The target is a bacterial GTP pyrophosphokinase.

Target sequence: MNSSNPISLTSRFGDALVLANQLHAHQFRKGSPVPYISHLLGVTALVLEMGGNEDEAIAALLHDAVEDQGGMETLAIIESKFGQTVAALVMACSDSTTMPKPPWEQRKQKHLQKMRQVCLSVLKISLADTLHNARTIEIDLRRHGEEIWQKFNRGKSGIVWYYQSLWDIYQDRNPNAWSNELIEIIDDWRYGKL

Starting minibinder sequence: GISKHDQKVVDALEDLAEEAEGKENSEEAKEAAASLIASYKDGVVLTDEEGKDRFQILEDFFGDDDENLNKLIKIWQEPTYDDYYAR

Predicted starting complex, target first:
């Protein structure tokens, strides 16, 4: 039970939990009173279940911090506390958002191009993020029916297109049990459960 | 068609273009607004630098206390359901 096991989590992971909670303390899931940390914890749990190492788990906790909570200043804090590997993973998970923000379809096409090229660690975090959100949408769909699609500016067809496009990349690059669950959820959106 | 959120952006840009018509030396600002509108309505793809340049023209012309410019900025920054659940 010694601390040299590479899949063991250390006090660094605890420090990352504290930082993630501090950075996102006033953020909630959209349309919900649920604290945003719930999503970050869910993504991190999936990354660990996928066999992720400590750097990947820390990056998963912090994967929205640069995009949502402070840009390059936040990235500098992450590098100082957790090192260059974690900072590089978080930066790679982040899309550069400029003002003005381009139309949604253009942004998603650019993101899909990026996902074809990112390292497998980033792809793992992306799949975990996508699957966690897919599970939330699936629960909402079962509870409230098809009207939930009205909450999305791009509607059901846009969301199905984007999720299918991401899944095509995951299946091509690194198929696994979690990408299998993701396509089952997408198929439920498209065809309904048999 | 364009999303409801993108239509809010277009409407705010049109308000700025209309405001500009009443002001001196407004041609560059009107052209910048029209260019941004075209990227939403007509599928014209702007690079990040091109979009930033058009926005900078609007900021320089209207100033940071202009009500319509501030409404546009708030609409662009508004986190949407899609932003959270289709990242």
């Amino acid at each position: 039970m010694n601390s040299s096991n590479p899949i063991s989590l250390t006090s660094r992971f605890g420090d990352a939990l504290v930082l993630a909670n501090q950075l996102h303390a006033h953020q909630f899931r959209k349309g919900s009173p649920v604290p945003y940390i719930s999503h970050l914890l869910g993504v991190t749990a999936l990354v660990l279940e996928m066999g992720g190492n400590e750097d990947e788990a820390i990056a998963a906790l912090l994967h929205d911090a640069v995009e949502d909570q402070g840009g390059m200043e936040t990235l500098a804090i992450i590098e100082s506390k957790f090192g260059q590997t974690v900072a590089a993973l978080v930066m790679a998970c982040s899309d550069s958002t400029t003002m003005p923000k381009p139309p949604w379809e253009q942004r998603k096409q650019k993101h899909l191009q990026k996902m074809r090229q990112v390292c497998l660690s980033v792809l793992k975090i992306s799949l975990a993020d996508t699957l966690h959100n897919a599970r939330t949408i699936e629960i909402d769909l079962r509870r409230h029916g098809e009207e939930i699609w009205q909450k999305f500016n791009r509607g059901k067809s846009g969301i199905v297109w984007y999720y299918q496009s991401l899944w095509d990349i995951y299946q091509d690059r690194n198929p696994n049990a979690w990408s299998n669950e993701l396509i089952e959820i997408i198929d439920d959106w498209r065809y309904g459960k048999l | 068609g364009i999303s409801k959120h993108d239509q809010k952006v277009v409407d705010a840009l049109e308000d700025l273009a209309e405001e500009a018509e009443g002001k001196e030396n407004s041609e560059e600002a009107k052209e910048a607004a029209a260019s941004l509108i075209a990227s939403y309505k007509d599928g014209v793809v702007l690079t990040d630098e091109e979009g930033k340049d058009r926005f900078q023209i609007l900021e320089d012309f209207f100033g940071d206390d202009d009500e319509n410019l501030n409404k546009l900025i708030k609409i662009w920054q508004e986190p949407t359901y899609d932003d959270y659940y289709a990242r």

All structures and binding effects described here are computational predictions, not measurements.

The first mutant changes binder threonine 80 to arginine and arginine 87 to leucine. Thr80, in a loop, only grazes target Lys30 and Asn153, while the C-terminal Arg87 forms salt bridges with target Asp64 and Asp68. Compared with the starting design, which serves as the reference, this binder shows a large loss of predicted affinity. It has no reliable pose. Leucine cannot pair with acidic residues, a plausible cause, though either mutation could be responsible.

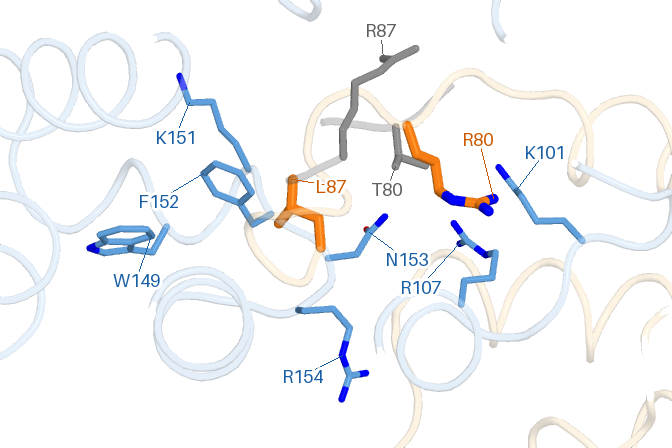
Arginine 87 to leucine and threonine 80 to arginine, laid onto the reference pose near target Lys101, Arg107 and Asn153, with old side chains gray, new ones orange and target residues blue. In every panel, a dashed line is a polar contact in that particular model; the text goes by what most predictions agree on, which may be fewer bonds.

Next, tyrosine 40 to arginine is paired with aspartate 83 to tryptophan. Binder Tyr40, in helix 2, rests on target Pro103 and hydrogen-bonds to the Lys101 backbone. Binder Asp83, in helix 5, pairs with target Lys101 and Arg107. After these mutations, predicted affinity is much lower. The binder cannot be placed with confidence, perhaps because a negative charge is removed and a positive one added near basic target residues.

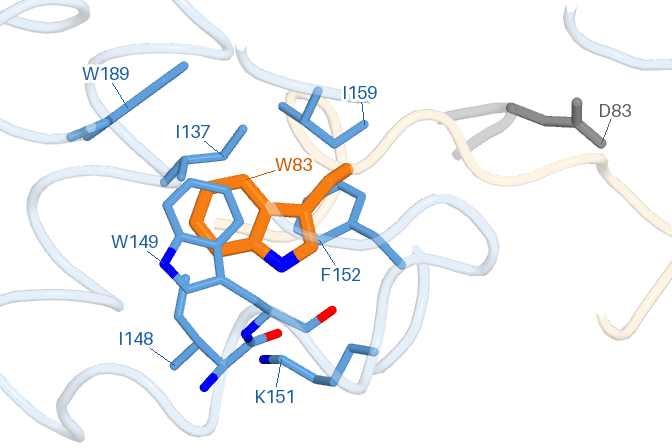
Aspartate 83 to tryptophan, laid onto the reference pose near target Ile137, Trp149 and Phe152.

Tyrosine 40 to asparagine and arginine 87 to methionine alter the binder's contacts with target Pro103 and the acidic patch at Asp64. They leave its modelled hold much looser than the reference's. No dependable pose emerges. Losing the ring, the charge or both may explain this.

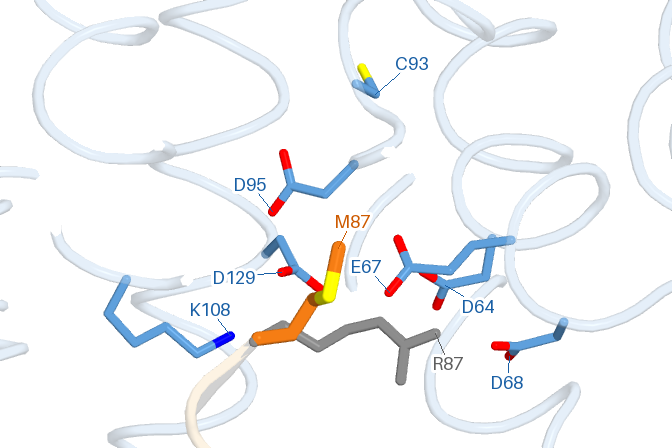
Arginine 87 to methionine, with target Asp64, Glu67 and Asp68.

Another mutant combines aspartate 82 to isoleucine with alanine 86 to phenylalanine. Binder Asp82, in helix 5, hydrogen-bonds to the backbone of target Asn153 and Arg154, and Ala86, in the tail, touches target Tyr162. Relative to the reference, this binder shows a steep drop in computed affinity. Its position is uncertain. Isoleucine's side chain cannot accept hydrogen bonds, and the rigid phenyl ring may fit poorly, but the effects cannot be separated.

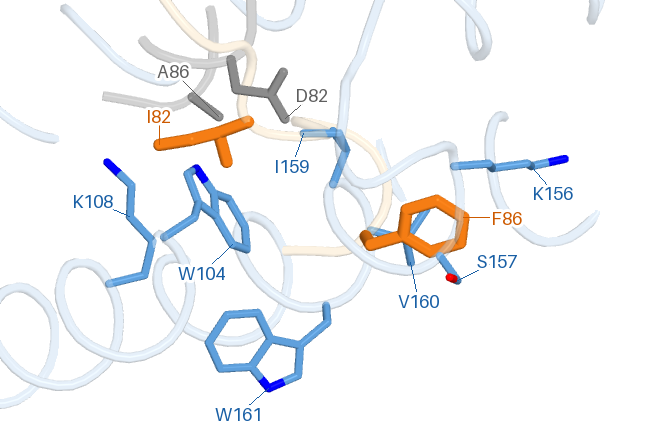
Aspartate 82 to isoleucine and alanine 86 to phenylalanine, laid onto the reference pose near target Trp104, Lys108 and Ile159.

Tyrosine 85 to phenylalanine removes a hydroxyl from helix 5. The binder's tyrosine lies against target Arg29, Lys30, Thr136 and Phe152 and hydrogen-bonds to the Lys30 backbone. After the mutation, predicted affinity is higher, and this mutant becomes the reference. Phe85 gives up target Lys30 but reaches Asn133 and Ile137, suggesting that closer nonpolar packing can repay the lost bond.

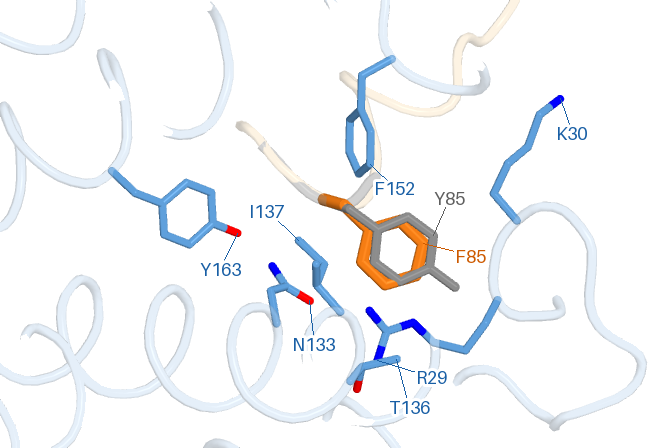
Tyrosine 85 to phenylalanine, with target Arg29, Lys30, Asn133, Ile137 and Phe152.

Tryptophan 76 to phenylalanine shrinks a binder ring in helix 4 that covers target Met99, Pro100 and Lys101. It leaves the modelled hold about as it was, and the reference stands. Phenylalanine touches the same residues, so the smaller ring seems sufficient.

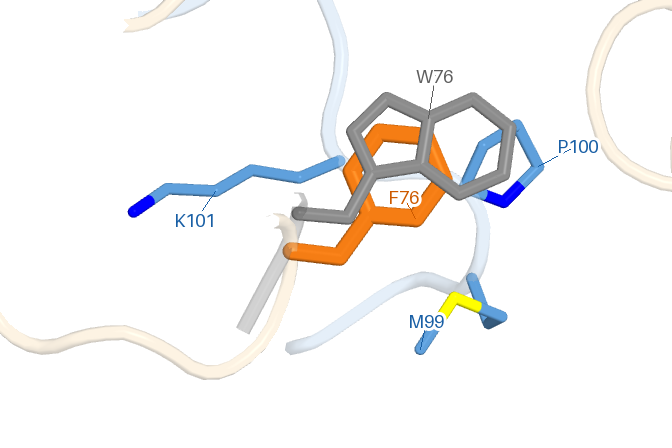
Tryptophan 76 to phenylalanine, with target Met99, Pro100 and Lys101.

Near the binder's N-terminus, serine 3 to aspartate comes with histidine 5 to tryptophan. Ser3 touches target Asn153 and Arg154, while His5, in helix 1, only brushes Asn153. In comparison to the reference, this binder shows a gain in predicted affinity, and both mutations carry forward. Asp3 forms a salt bridge with target Arg154, and Trp5 lies against target Lys101 and Asn153. Charge pairing, the broader ring or both could contribute.

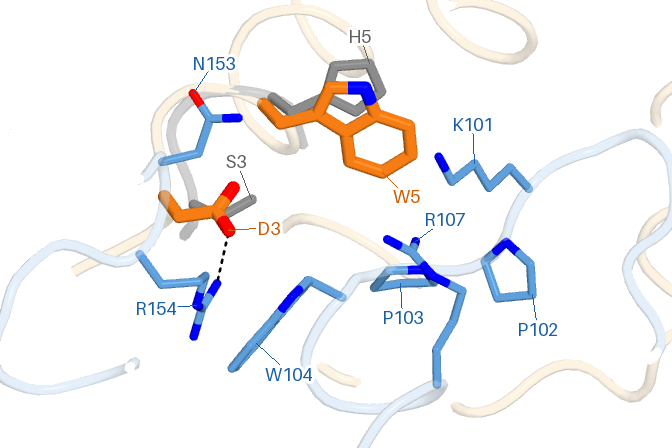
Serine 3 to aspartate and histidine 5 to tryptophan, with target Lys101, Asn153 and Arg154.

Leucine 46 to alanine and glutamate 78 to proline both fall in binder loops. Leu46 bonds through its backbone to target Gln106, and Glu78 scarcely meets target Lys101. After these mutations, computed affinity is far lower. There is no trustworthy pose, and the old contacts offer little explanation. The binder's own loop shapes may be disturbed.

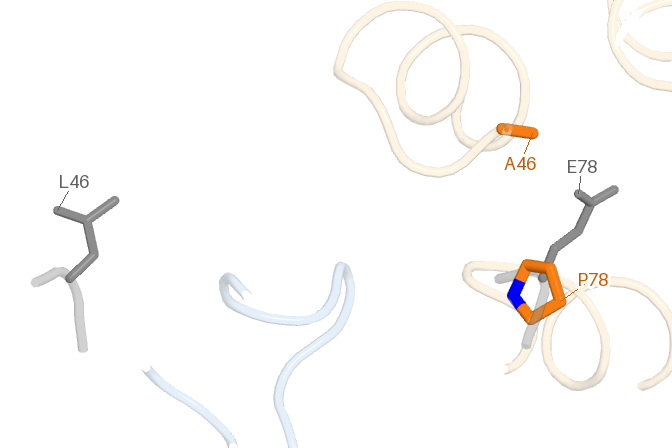
Glutamate 78 to proline and leucine 46 to alanine, with no target residue close enough to draw.

Tyrosine 40 to phenylalanine and arginine 87 to lysine are conservative substitutions. Binder Tyr40 still bonds to the target's Lys101 backbone, and Arg87 now engages target Tyr36, Asp64, Glu67 and Asp68. The pair leaves the predicted hold much looser. Phe40 contacts target Pro102 and Pro103 but loses the hydrogen bond, and Lys87 keeps only Asp64 among its acidic partners. Arginine's broad, forked head probably spans this patch better than lysine's amine, although the missing hydroxyl may also matter.

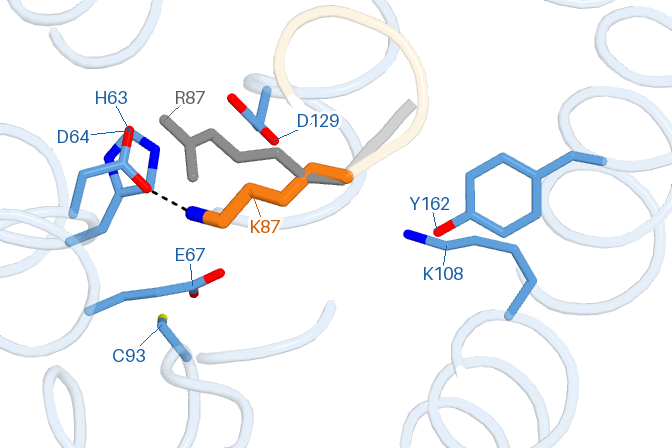
Arginine 87 to lysine, with target Asp64, Glu67 and Tyr162.

In helix 2, serine 39 to aspartate joins tyrosine 40 to arginine. Binder Ser39 barely reaches target Pro103, on which Tyr40 rests. Against the reference, this binder shows a large loss of expected affinity. Yet Asp39 gains a hydrogen bond to target Gln106, and Arg40 retains tyrosine's contacts. Binder Lys4, Asp82 and Tyr84 lose hydrogen bonds elsewhere, but the local contacts do not explain the result.

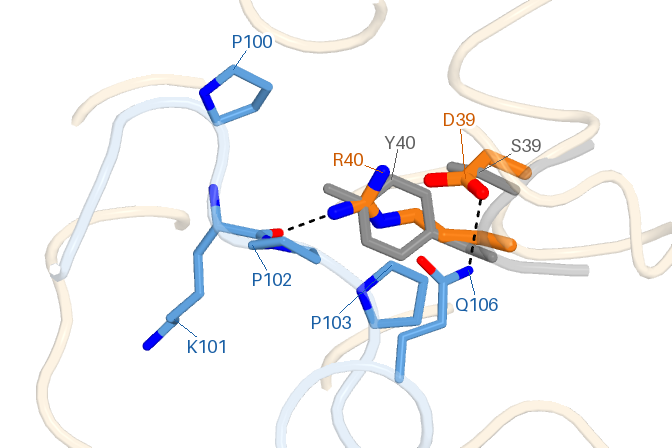
Serine 39 to aspartate and tyrosine 40 to arginine, with target Lys101, Pro103 and Gln106.

The next mutant has glycine 51 to alanine and phenylalanine 85 to tyrosine. Binder Gly51, in helix 3, hardly touches target Pro100, while Phe85 sits among target Arg29, Ile137 and Phe152. After these mutations, predicted affinity is higher, making this the new reference. Ala51 packs against target Pro100, and Tyr85 recovers its bond to the Lys30 backbone. Binder Asp3 loses its salt bridge but meets target Trp104. Since phenylalanine previously beat tyrosine, alanine's added packing and preference for helices are a tempting explanation, but it is not tested alone.

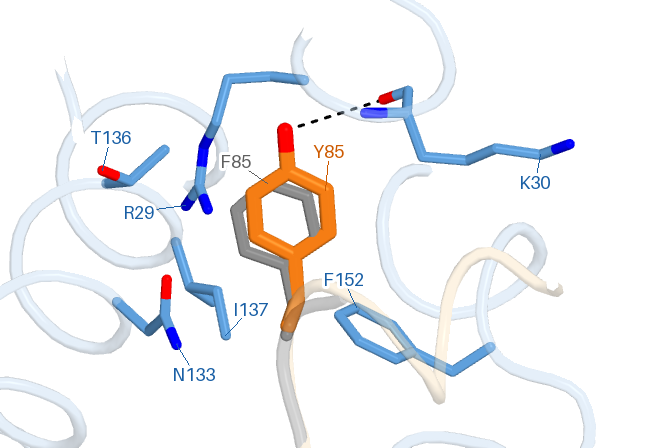
Phenylalanine 85 to tyrosine, with target Arg29, Lys30, Thr136 and Phe152.

Tryptophan 5 to aspartate and tyrosine 85 to glutamate replace binder rings with acids. Trp5 contacts target Lys101 and Asn153, and Tyr85 contacts target Arg29, Lys30, Thr136 and Phe152. The mutations leave the modelled hold far looser. The binder shifts, Asp5 only skims target Asn153, and Glu85 abandons the ring's partners to bond with target Trp104. Lost aromatic packing at either site is a likely cause.

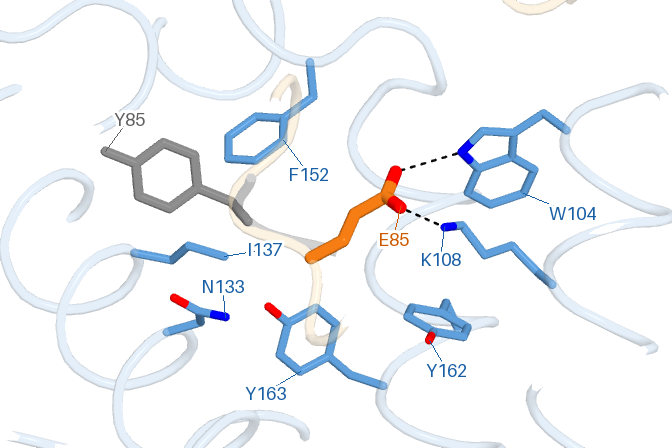
Tyrosine 85 to glutamate, with target Trp104, Ile137 and Phe152.

Aspartate 83 to glutamine neutralizes the binder residue paired with target Lys101. Compared with the reference, this binder shows a loss of predicted affinity. Gln83 makes only glancing contact with target Asp68 and Lys101. As this mutation is made alone, it suggests that the salt bridge matters.

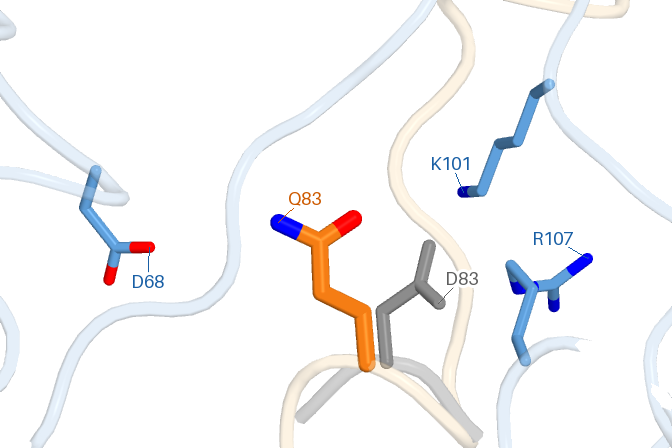
Aspartate 83 to glutamine, with target Asp68, Lys101 and Arg107.

Phenylalanine 55 to leucine alters a binder residue in helix 3 that lies on target Met99 and Pro100. Afterwards, computed affinity is about the same, and the reference is kept. Leucine preserves these contacts, so nonpolar bulk appears to be enough here.

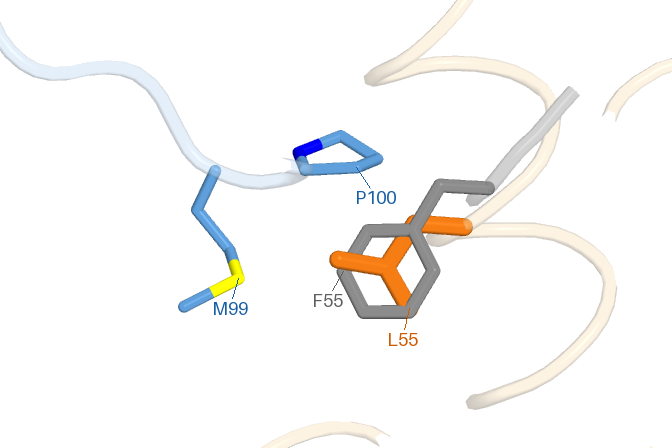
Phenylalanine 55 to leucine, with target Met99 and Pro100.

Alanine 86 to methionine lengthens a binder side chain that touches target Tyr162, at a position whose backbone bonds to target Lys108. It leaves the predicted hold essentially unchanged and is not carried forward. Met86 also reaches target Trp104, Phe152 and Ile159, but binder Tyr81 and Asp82 lose bonds to target Lys151 and Asn153, possibly cancelling the extra packing.

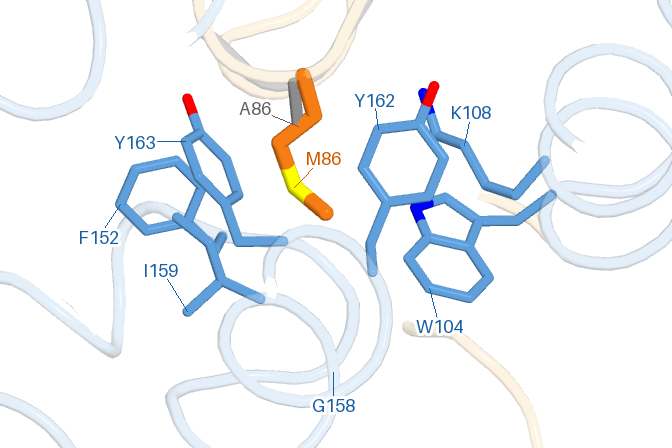
Alanine 86 to methionine, with target Trp104, Phe152, Ile159 and Tyr162.

The best design overall differs from the start by serine 3 to aspartate, histidine 5 to tryptophan and glycine 51 to alanine. Its predicted binding is far better, and its interface is modelled with confidence.

Final sequence: GIDKWDQKVVDALEDLAEEAEGKENSEEAKEAAASLIASYKDGVVLTDEEAKDRFQILEDFFGDDDENLNKLIKIWQEPTYDDYYAR

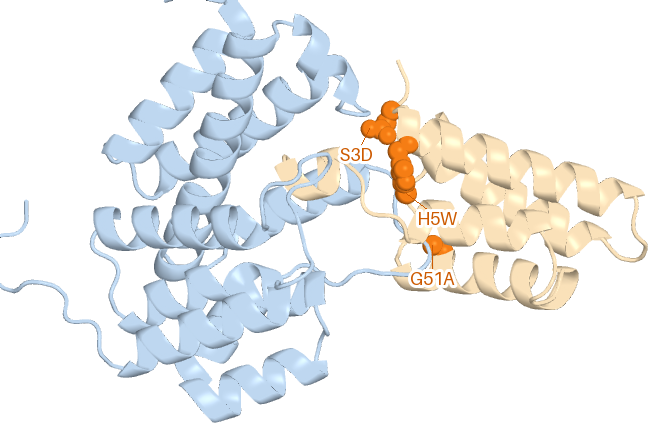
The final complex, with the target pale blue, the binder pale orange and side chains that differ from the start as orange spheres.

The predictions favor a binder whose C-terminal segment matches the target's charges, with Arg87 against target Asp64, Glu67 and Asp68, and Asp83 against target Lys101. Binder position 85 suits an aromatic ring, tyrosine or phenylalanine, between target Arg29 and Phe152. Binder Tyr81, Asp82 and Tyr84 add packing and hydrogen bonds nearby, though none is varied alone.

The target's loop from Met99 to Pro103 favors nonpolar cover from binder Ala51, Tyr40, phenylalanine or leucine at 55, and tryptophan or phenylalanine at 76. Binder Asp3 and Trp5 are favored as a pair beside target Asn153, whereas methionine at 86 adds contacts without predicted benefit.

The predictions argue against neutralizing binder Asp83, putting acids at both 5 and 85, or combining alanine at 46 with proline at 78. Replacing Tyr40 or Arg87 also looks risky, since every such mutant fares far worse, although each carries a second mutation.